Client: The target is a phage ABA sandwich domain-containing protein from Pseudomonadota: MTDRELLELAAKAAGYDYRPEISDIAVGGIPGNWNPLDDDGDALRLAVQMRFNIEHMPPDAGDGPCVFVSDENHRDLAWVEFDGEEQRRPATRRAIVQAAAEIGRNMP

The starting minibinder is: PSLADIVGGMSPDEVRDLLRFVENNIGLVDIPELERVLVIQKPYNIIYLKKNPDGPPEDRRAAEERVEAMQQILDVLVAN

Folding the sequences together gives this model.
Amino acid sequence: MTDRELLELAAKAAGYDYRPEISDIAVGGIPGNWNPLDDDGDALRLAVQMRFNIEHMPPDAGDGPCVFVSDENHRDLAWVEFDGEEQRRPATRRAIVQAAAEIGRNMP
Amino acid sequence: PSLADIVGGMSPDEVRDLLRFVENNIGLVDIPELERVLVIQKPYNIIYLKKNPDGPPEDRRAAEERVEAMQQILDVLVAN
């Protein structure tokens, strides 16, 4: 799934009017630049709105660490493996977006 | 061994026994501690299933059953 497709589905889940060609949303009718894959603030606001649980899973059986995201009832939504601590922050943003996109994919 | 090690080593039947204990004895359960353990141990089984679609059928079934029972425990903990 492309990053554009992820952002479109994540916006759908959050109830945003998302314009993928300019990476923009209208919240309350006011357009703003929105990219939770690249912006920590956008990712945090998305995770808060969706009430995600975010778990930093340690390495296991030769696998690297991952960021695991579930809904408020602990139902699994998405996880992202990463390599090196410098990748934890972008992996966390990606896991949040993928989790929101999973919800958006399952919406009518 | 830690609670995490104990729970992580459980067979599906043992996780189901834990569920029955939690349901029948909720007032004796350290809910935050058990929740912290399960939010790690359930994902390990989920990741195993996703990474091993062609893994041994018995191992895959055991992981599926653990996930189901662990989720049921979490549902009880969240409700309390």

Consultant: All structures and binding outcomes here are computed predictions, not measurements.

Client: Does the binder bind the target better with V39K and I47H?

Consultant: No, it is predicted to bind far worse. In the starting design, binder helix 3 rests V39 against target E55 and H74, and I47 against target W79. The variant has no reliable pose. Polar replacements may spoil that packing, but neither can be blamed alone.

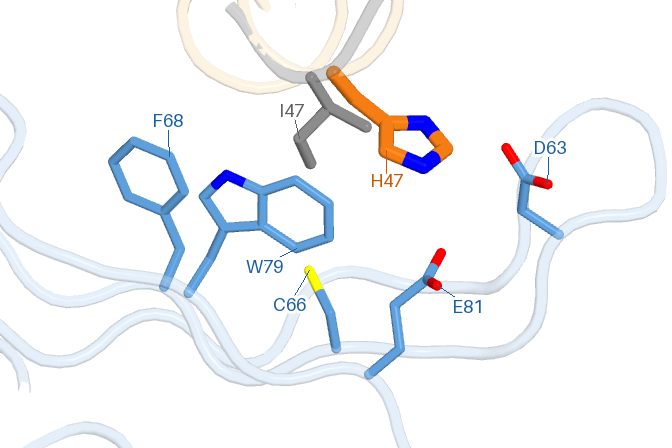
I47H overlaid on the starting pose near target F68 and W79, with the old side chain gray, the new one orange and target residues blue. Dashes in these pictures mark polar contacts in a single prediction; the discussion ignores those that don't recur across predictions.

Client: Compare the K51R, L74V variant with the starting design: which binds more tightly?

Consultant: The starting design, by a wide predicted margin. Binder K51 forms salt bridges with target D63 and E81, while L74, on binder helix 4, leans on target H74. The variant finds no dependable placement. Arginine keeps the charge but changes its geometry, and valine has less reach; either might matter.

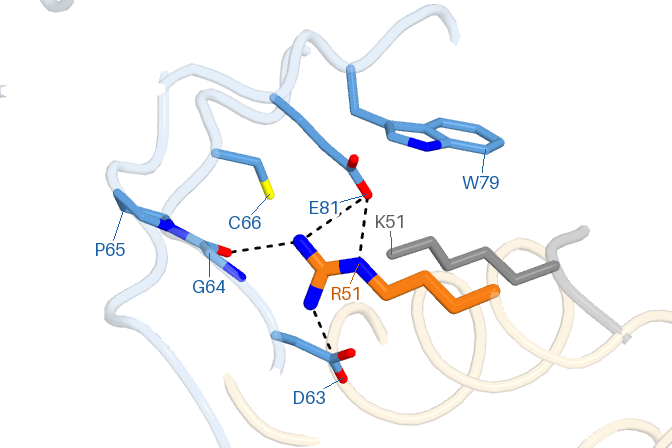
K51R beside target D63, W79 and E81.

Client: Would you expect P43N to loosen the binder's hold?

Consultant: No, the modelled hold tightens, making this the current lead. Like the proline, N43 sits against target M57 and F68, and binder I47 now reaches F68 too. Replacing proline restores a backbone NH, which may let helix 3 settle better.

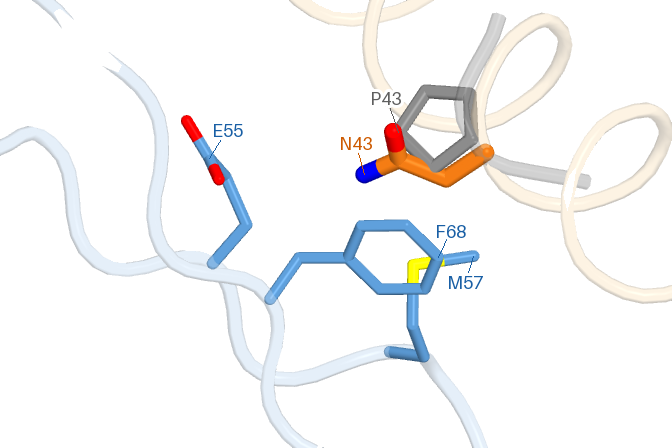
P43N with target E55, M57 and F68.

Client: True or false: relative to the current lead, I47Y would favor binding.

Consultant: False; it is predicted to disfavor binding. Tyrosine keeps target W79, reaches D63 and C66, and hydrogen-bonds to E81 and the G64 backbone. However, it gives up F68, and binder K51 loses its salt bridge to target D63. The added contacts apparently cannot repay those losses.

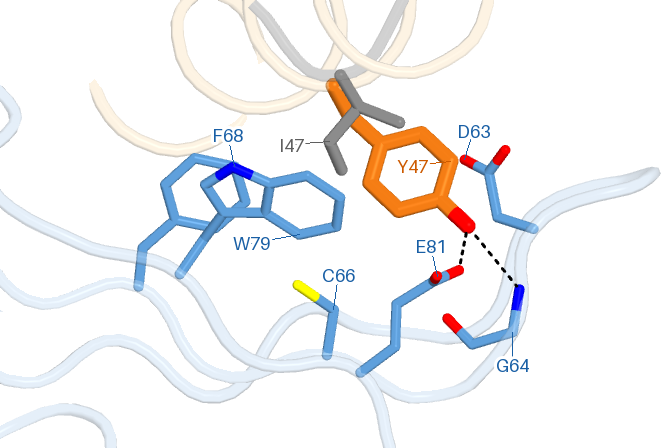
I47Y among target D63, G64, F68, W79 and E81.

Client: Could E35K weaken the interaction?

Consultant: Unlikely; predicted binding stays similar, and the lead is unchanged. Binder E35, on helix 3, touches and hydrogen-bonds to target H74, whereas lysine only grazes it. That bond seems dispensable.

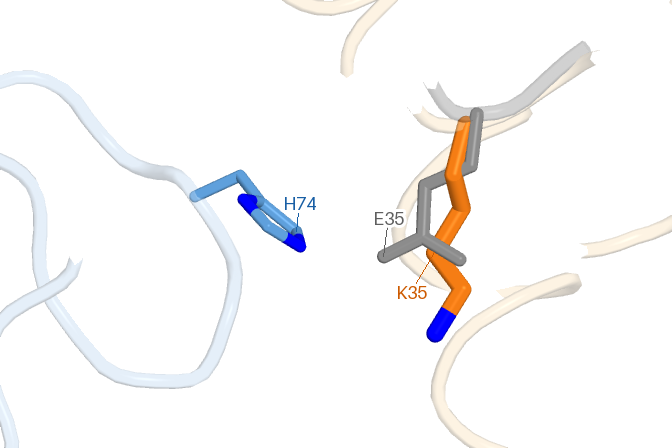
E35K next to target H74.

Client: Do I46E and K51M compromise recognition?

Consultant: Yes, severely in the prediction, which yields no trustworthy pose. Binder I46 lies against target F68 and D76, so glutamate would bring a negative charge beside a nonpolar ring and another acid. Methionine cannot make K51's salt bridges to target D63 and E81. Either could be responsible.

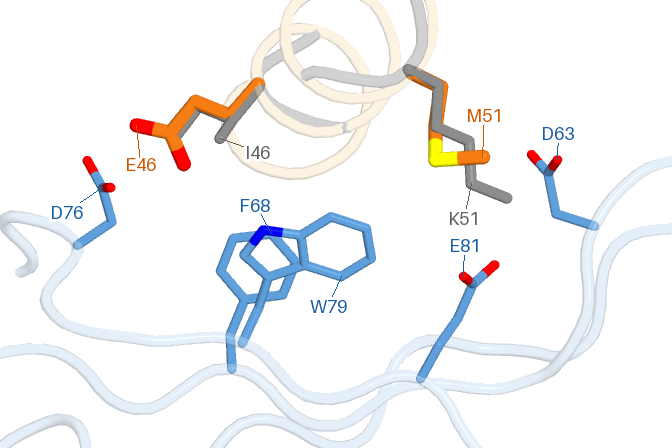
I46E and K51M overlaid on the lead's pose near target D63, F68, D76 and E81.

Client: Is binding better with K42R and L74A?

Consultant: No, it is predicted to be much worse, with no clear docking arrangement. Both original residues engage target H74: binder K42 hydrogen-bonds to its backbone, and L74 rests against it. A bulkier charged group and a much shorter nonpolar one could each disturb that grip.

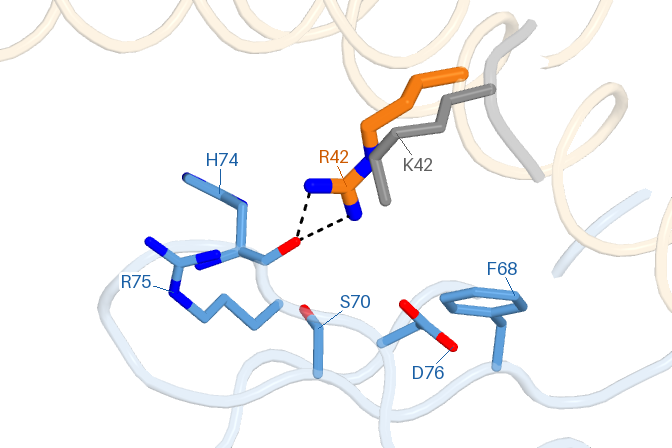
K42R near target S70, H74 and D76.

Client: Which binds more tightly, the current lead or a variant with K42R and Q71E?

Consultant: The lead is predicted to, by far, and the variant's placement is uncertain. Binder Q71, on helix 4, touches target R75 and hydrogen-bonds to the N73 backbone. Glutamate lacks glutamine's hydrogen-bond donor, although K42R, shared with the previous step, is also a suspect.

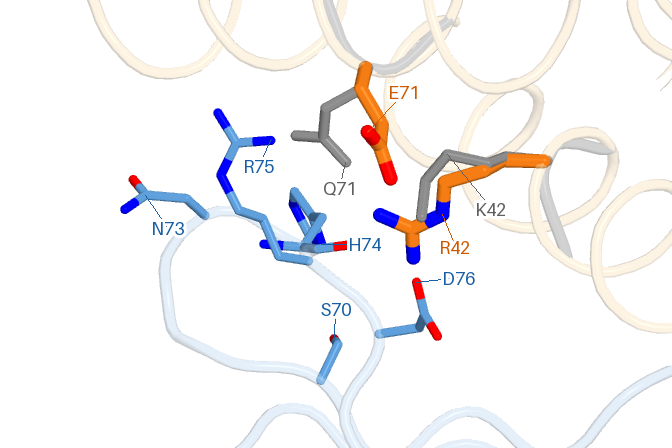
K42R and Q71E overlaid on the lead's pose near target N73, H74 and R75.

Client: Would you expect K50Q to loosen the hold?

Consultant: Yes, the computed hold loosens greatly, leaving no credible pose. Binder K50 lies against target W79. Lysine's long carbon chain and positive tip can both suit an aromatic ring, and the shorter, neutral glutamine probably makes a poor substitute.

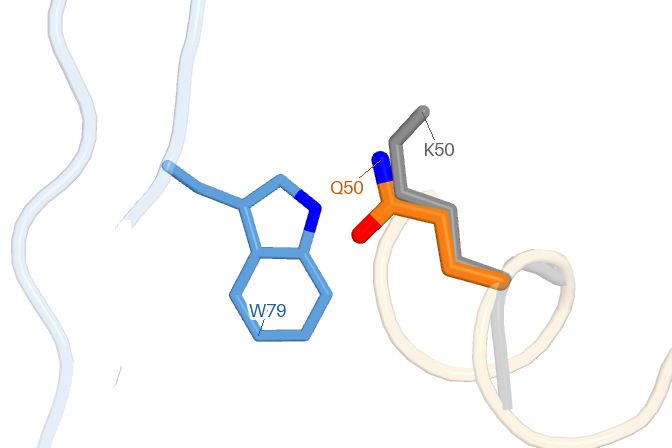
K50Q overlaid on the lead's pose beside target W79.

Client: True or false: E35K with Y44K would favor binding.

Consultant: True, in the prediction, and both join the current lead. Binder position 44 trades packing against target M57 and P58 for a salt bridge to D60, and binder N43 gains a hydrogen bond to target E55. K35 again just brushes target H74. Since E35K alone changes little, the gain probably comes from placing K44 by an acidic loop.

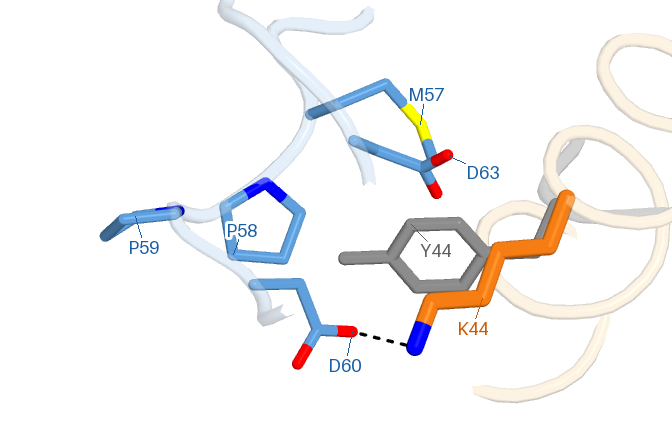
Y44K near target M57, P58, D60 and D63.

Client: Could N43F and L74I weaken the interaction?

Consultant: Yes, they are predicted to weaken it. Binder F43 spreads across target M57, C66, F68 and W79 but forfeits the hydrogen bond to E55. Binder I46 and I47 lose target F68 while V39 and I40 pick it up, suggesting that the large ring shifts the helix. Binder I74 still meets target H74, though its effect cannot be separated out.

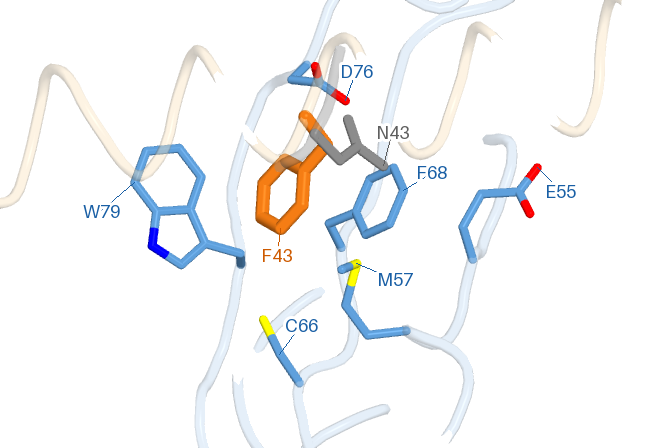
N43F among target E55, M57, F68 and W79.

Client: Do I47D and V78I compromise recognition?

Consultant: Yes, predicted recognition falls sharply, and no convincing pose emerges. Binder V78, on helix 4, only skims target E72, N73 and H74. I47D is the likelier cause, though not isolated: it puts an acid against target F68 and W79, close to the acidic D63 and E81.

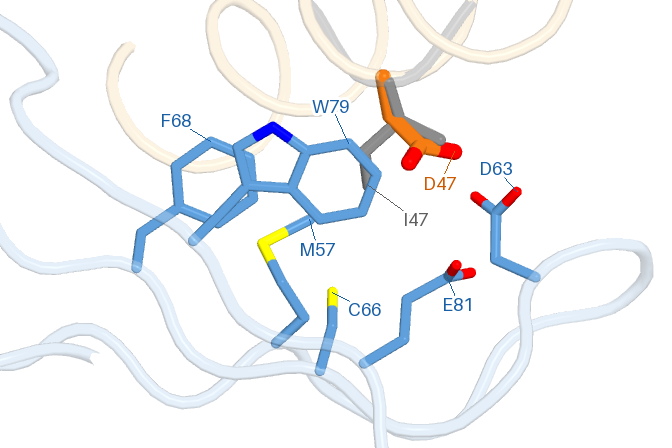
I47D overlaid on the lead's pose near target D63, F68, W79 and E81.

Client: Does the binder bind better with Q71Y and L74F?

Consultant: Yes, predicted binding improves, and both enter the current lead. Binder Y71 lies against target H74 and R75, and its backbone hydrogen-bond partner is target D76, where glutamine's was N73. Binder F74 keeps the contact with target H74. Aromatic rings plausibly suit the flat histidine and arginine groups. Elsewhere, binder K42 gains a salt bridge to target E55, and K44 engages target D63 and the A61 backbone.

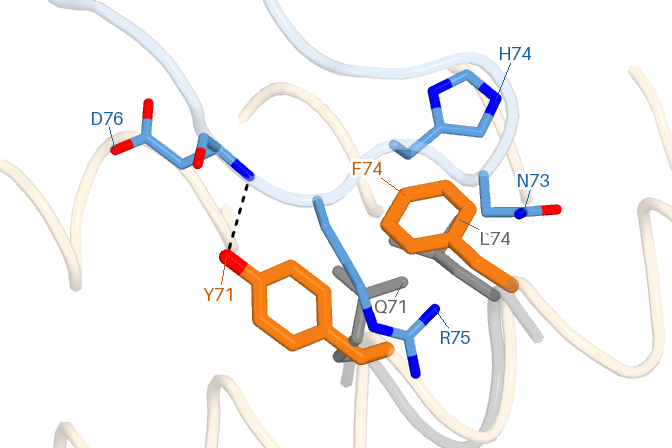
Q71Y and L74F beside target N73, H74, R75 and D76.

Client: Compare K42R alone with the current lead: which binds more tightly?

Consultant: The lead, by a large computed margin. Arginine retains both the salt bridge to target E55 and the hydrogen bond to the H74 backbone, so the contacts do not explain the drop. Still, every variant carrying K42R fares far worse.

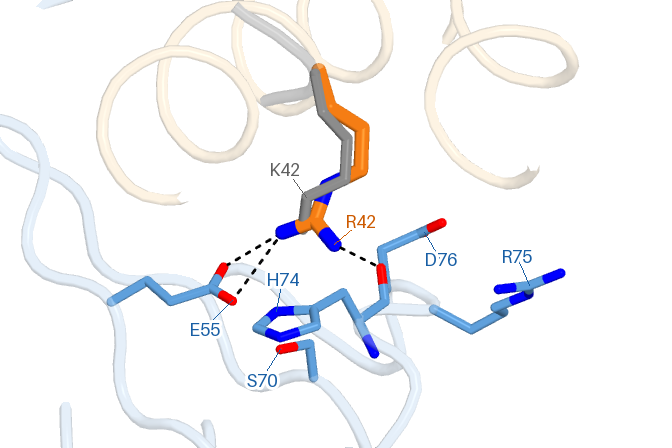
K42R near target E55, H74 and D76.

Client: Would you expect the reversion Y71Q to loosen the hold?

Consultant: Yes, the predicted hold is much looser. Glutamine returns to the target N73 backbone and keeps R75, but leaves H74 and D76. Binder K42 and K44 lose their recently gained contacts, although K51 regains its salt bridge to target D63. With F74 still present, this shows that the lead depends on Y71.

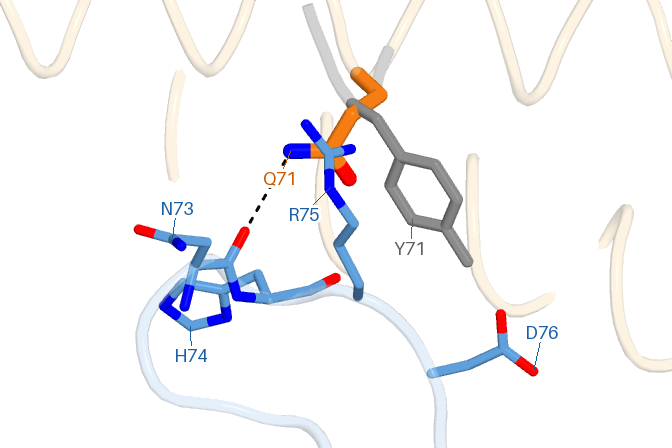
Y71Q beside target N73, H74, R75 and D76.

Client: True or false: K50F would favor binding.

Consultant: False; it is predicted to disfavor binding strongly, with no reliable pose. Phenylalanine might seem a natural partner for target W79, but like glutamine it lacks lysine's charge and flexible reach, which may be what this site needs.

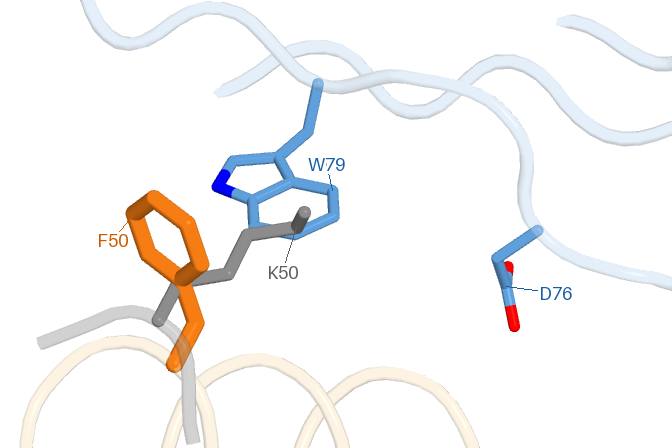
K50F near target D76 and W79.

Client: Which design is best overall?

Consultant: The one carrying E35K, P43N, Y44K, Q71Y and L74F. It has a confidently modelled interface and is predicted to bind far better than the start: PSLADIVGGMSPDEVRDLLRFVENNIGLVDIPELKRVLVIQKNKNIIYLKKNPDGPPEDRRAAEERVEAMYQIFDVLVAN

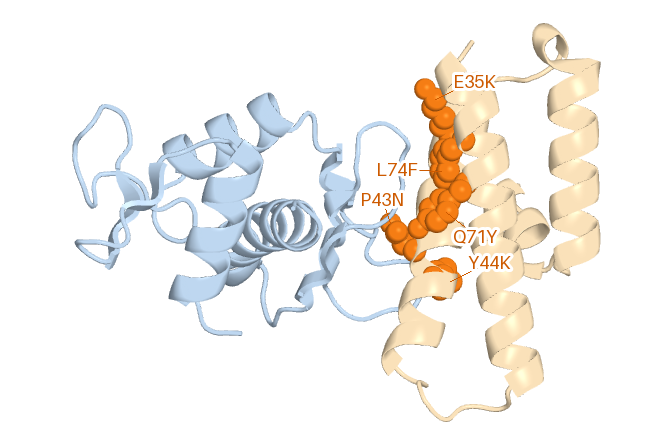
The final complex, with the target pale blue, the binder pale orange and the changed side chains as orange spheres.

Client: What does this target want from a binder?

Consultant: The predictions favor nonpolar packing flanked by lysines. On binder helix 3, I46 and I47 cover target F68, with I47 also meeting W79, while N43 fits against M57 and hydrogen-bonds to E55. Binder K42, K44 and K51 pair with target E55, D63 and E81 respectively, and K50 lies against W79. On helix 4, tyrosine is favored at 71, against target H74 and R75. Binder F74 adds packing on H74, though its own benefit is unproven, and binder D75 pairs with target R75. Position 35 tolerates either charge.

The predictions argue against arginine at 42, tyrosine at 47, and glutamine or phenylalanine at 50. With less certainty, because these come paired with other mutations, they also discourage acids at 46 or 47, a bulky ring at 43, smaller residues at 74, and replacing V39 or K51.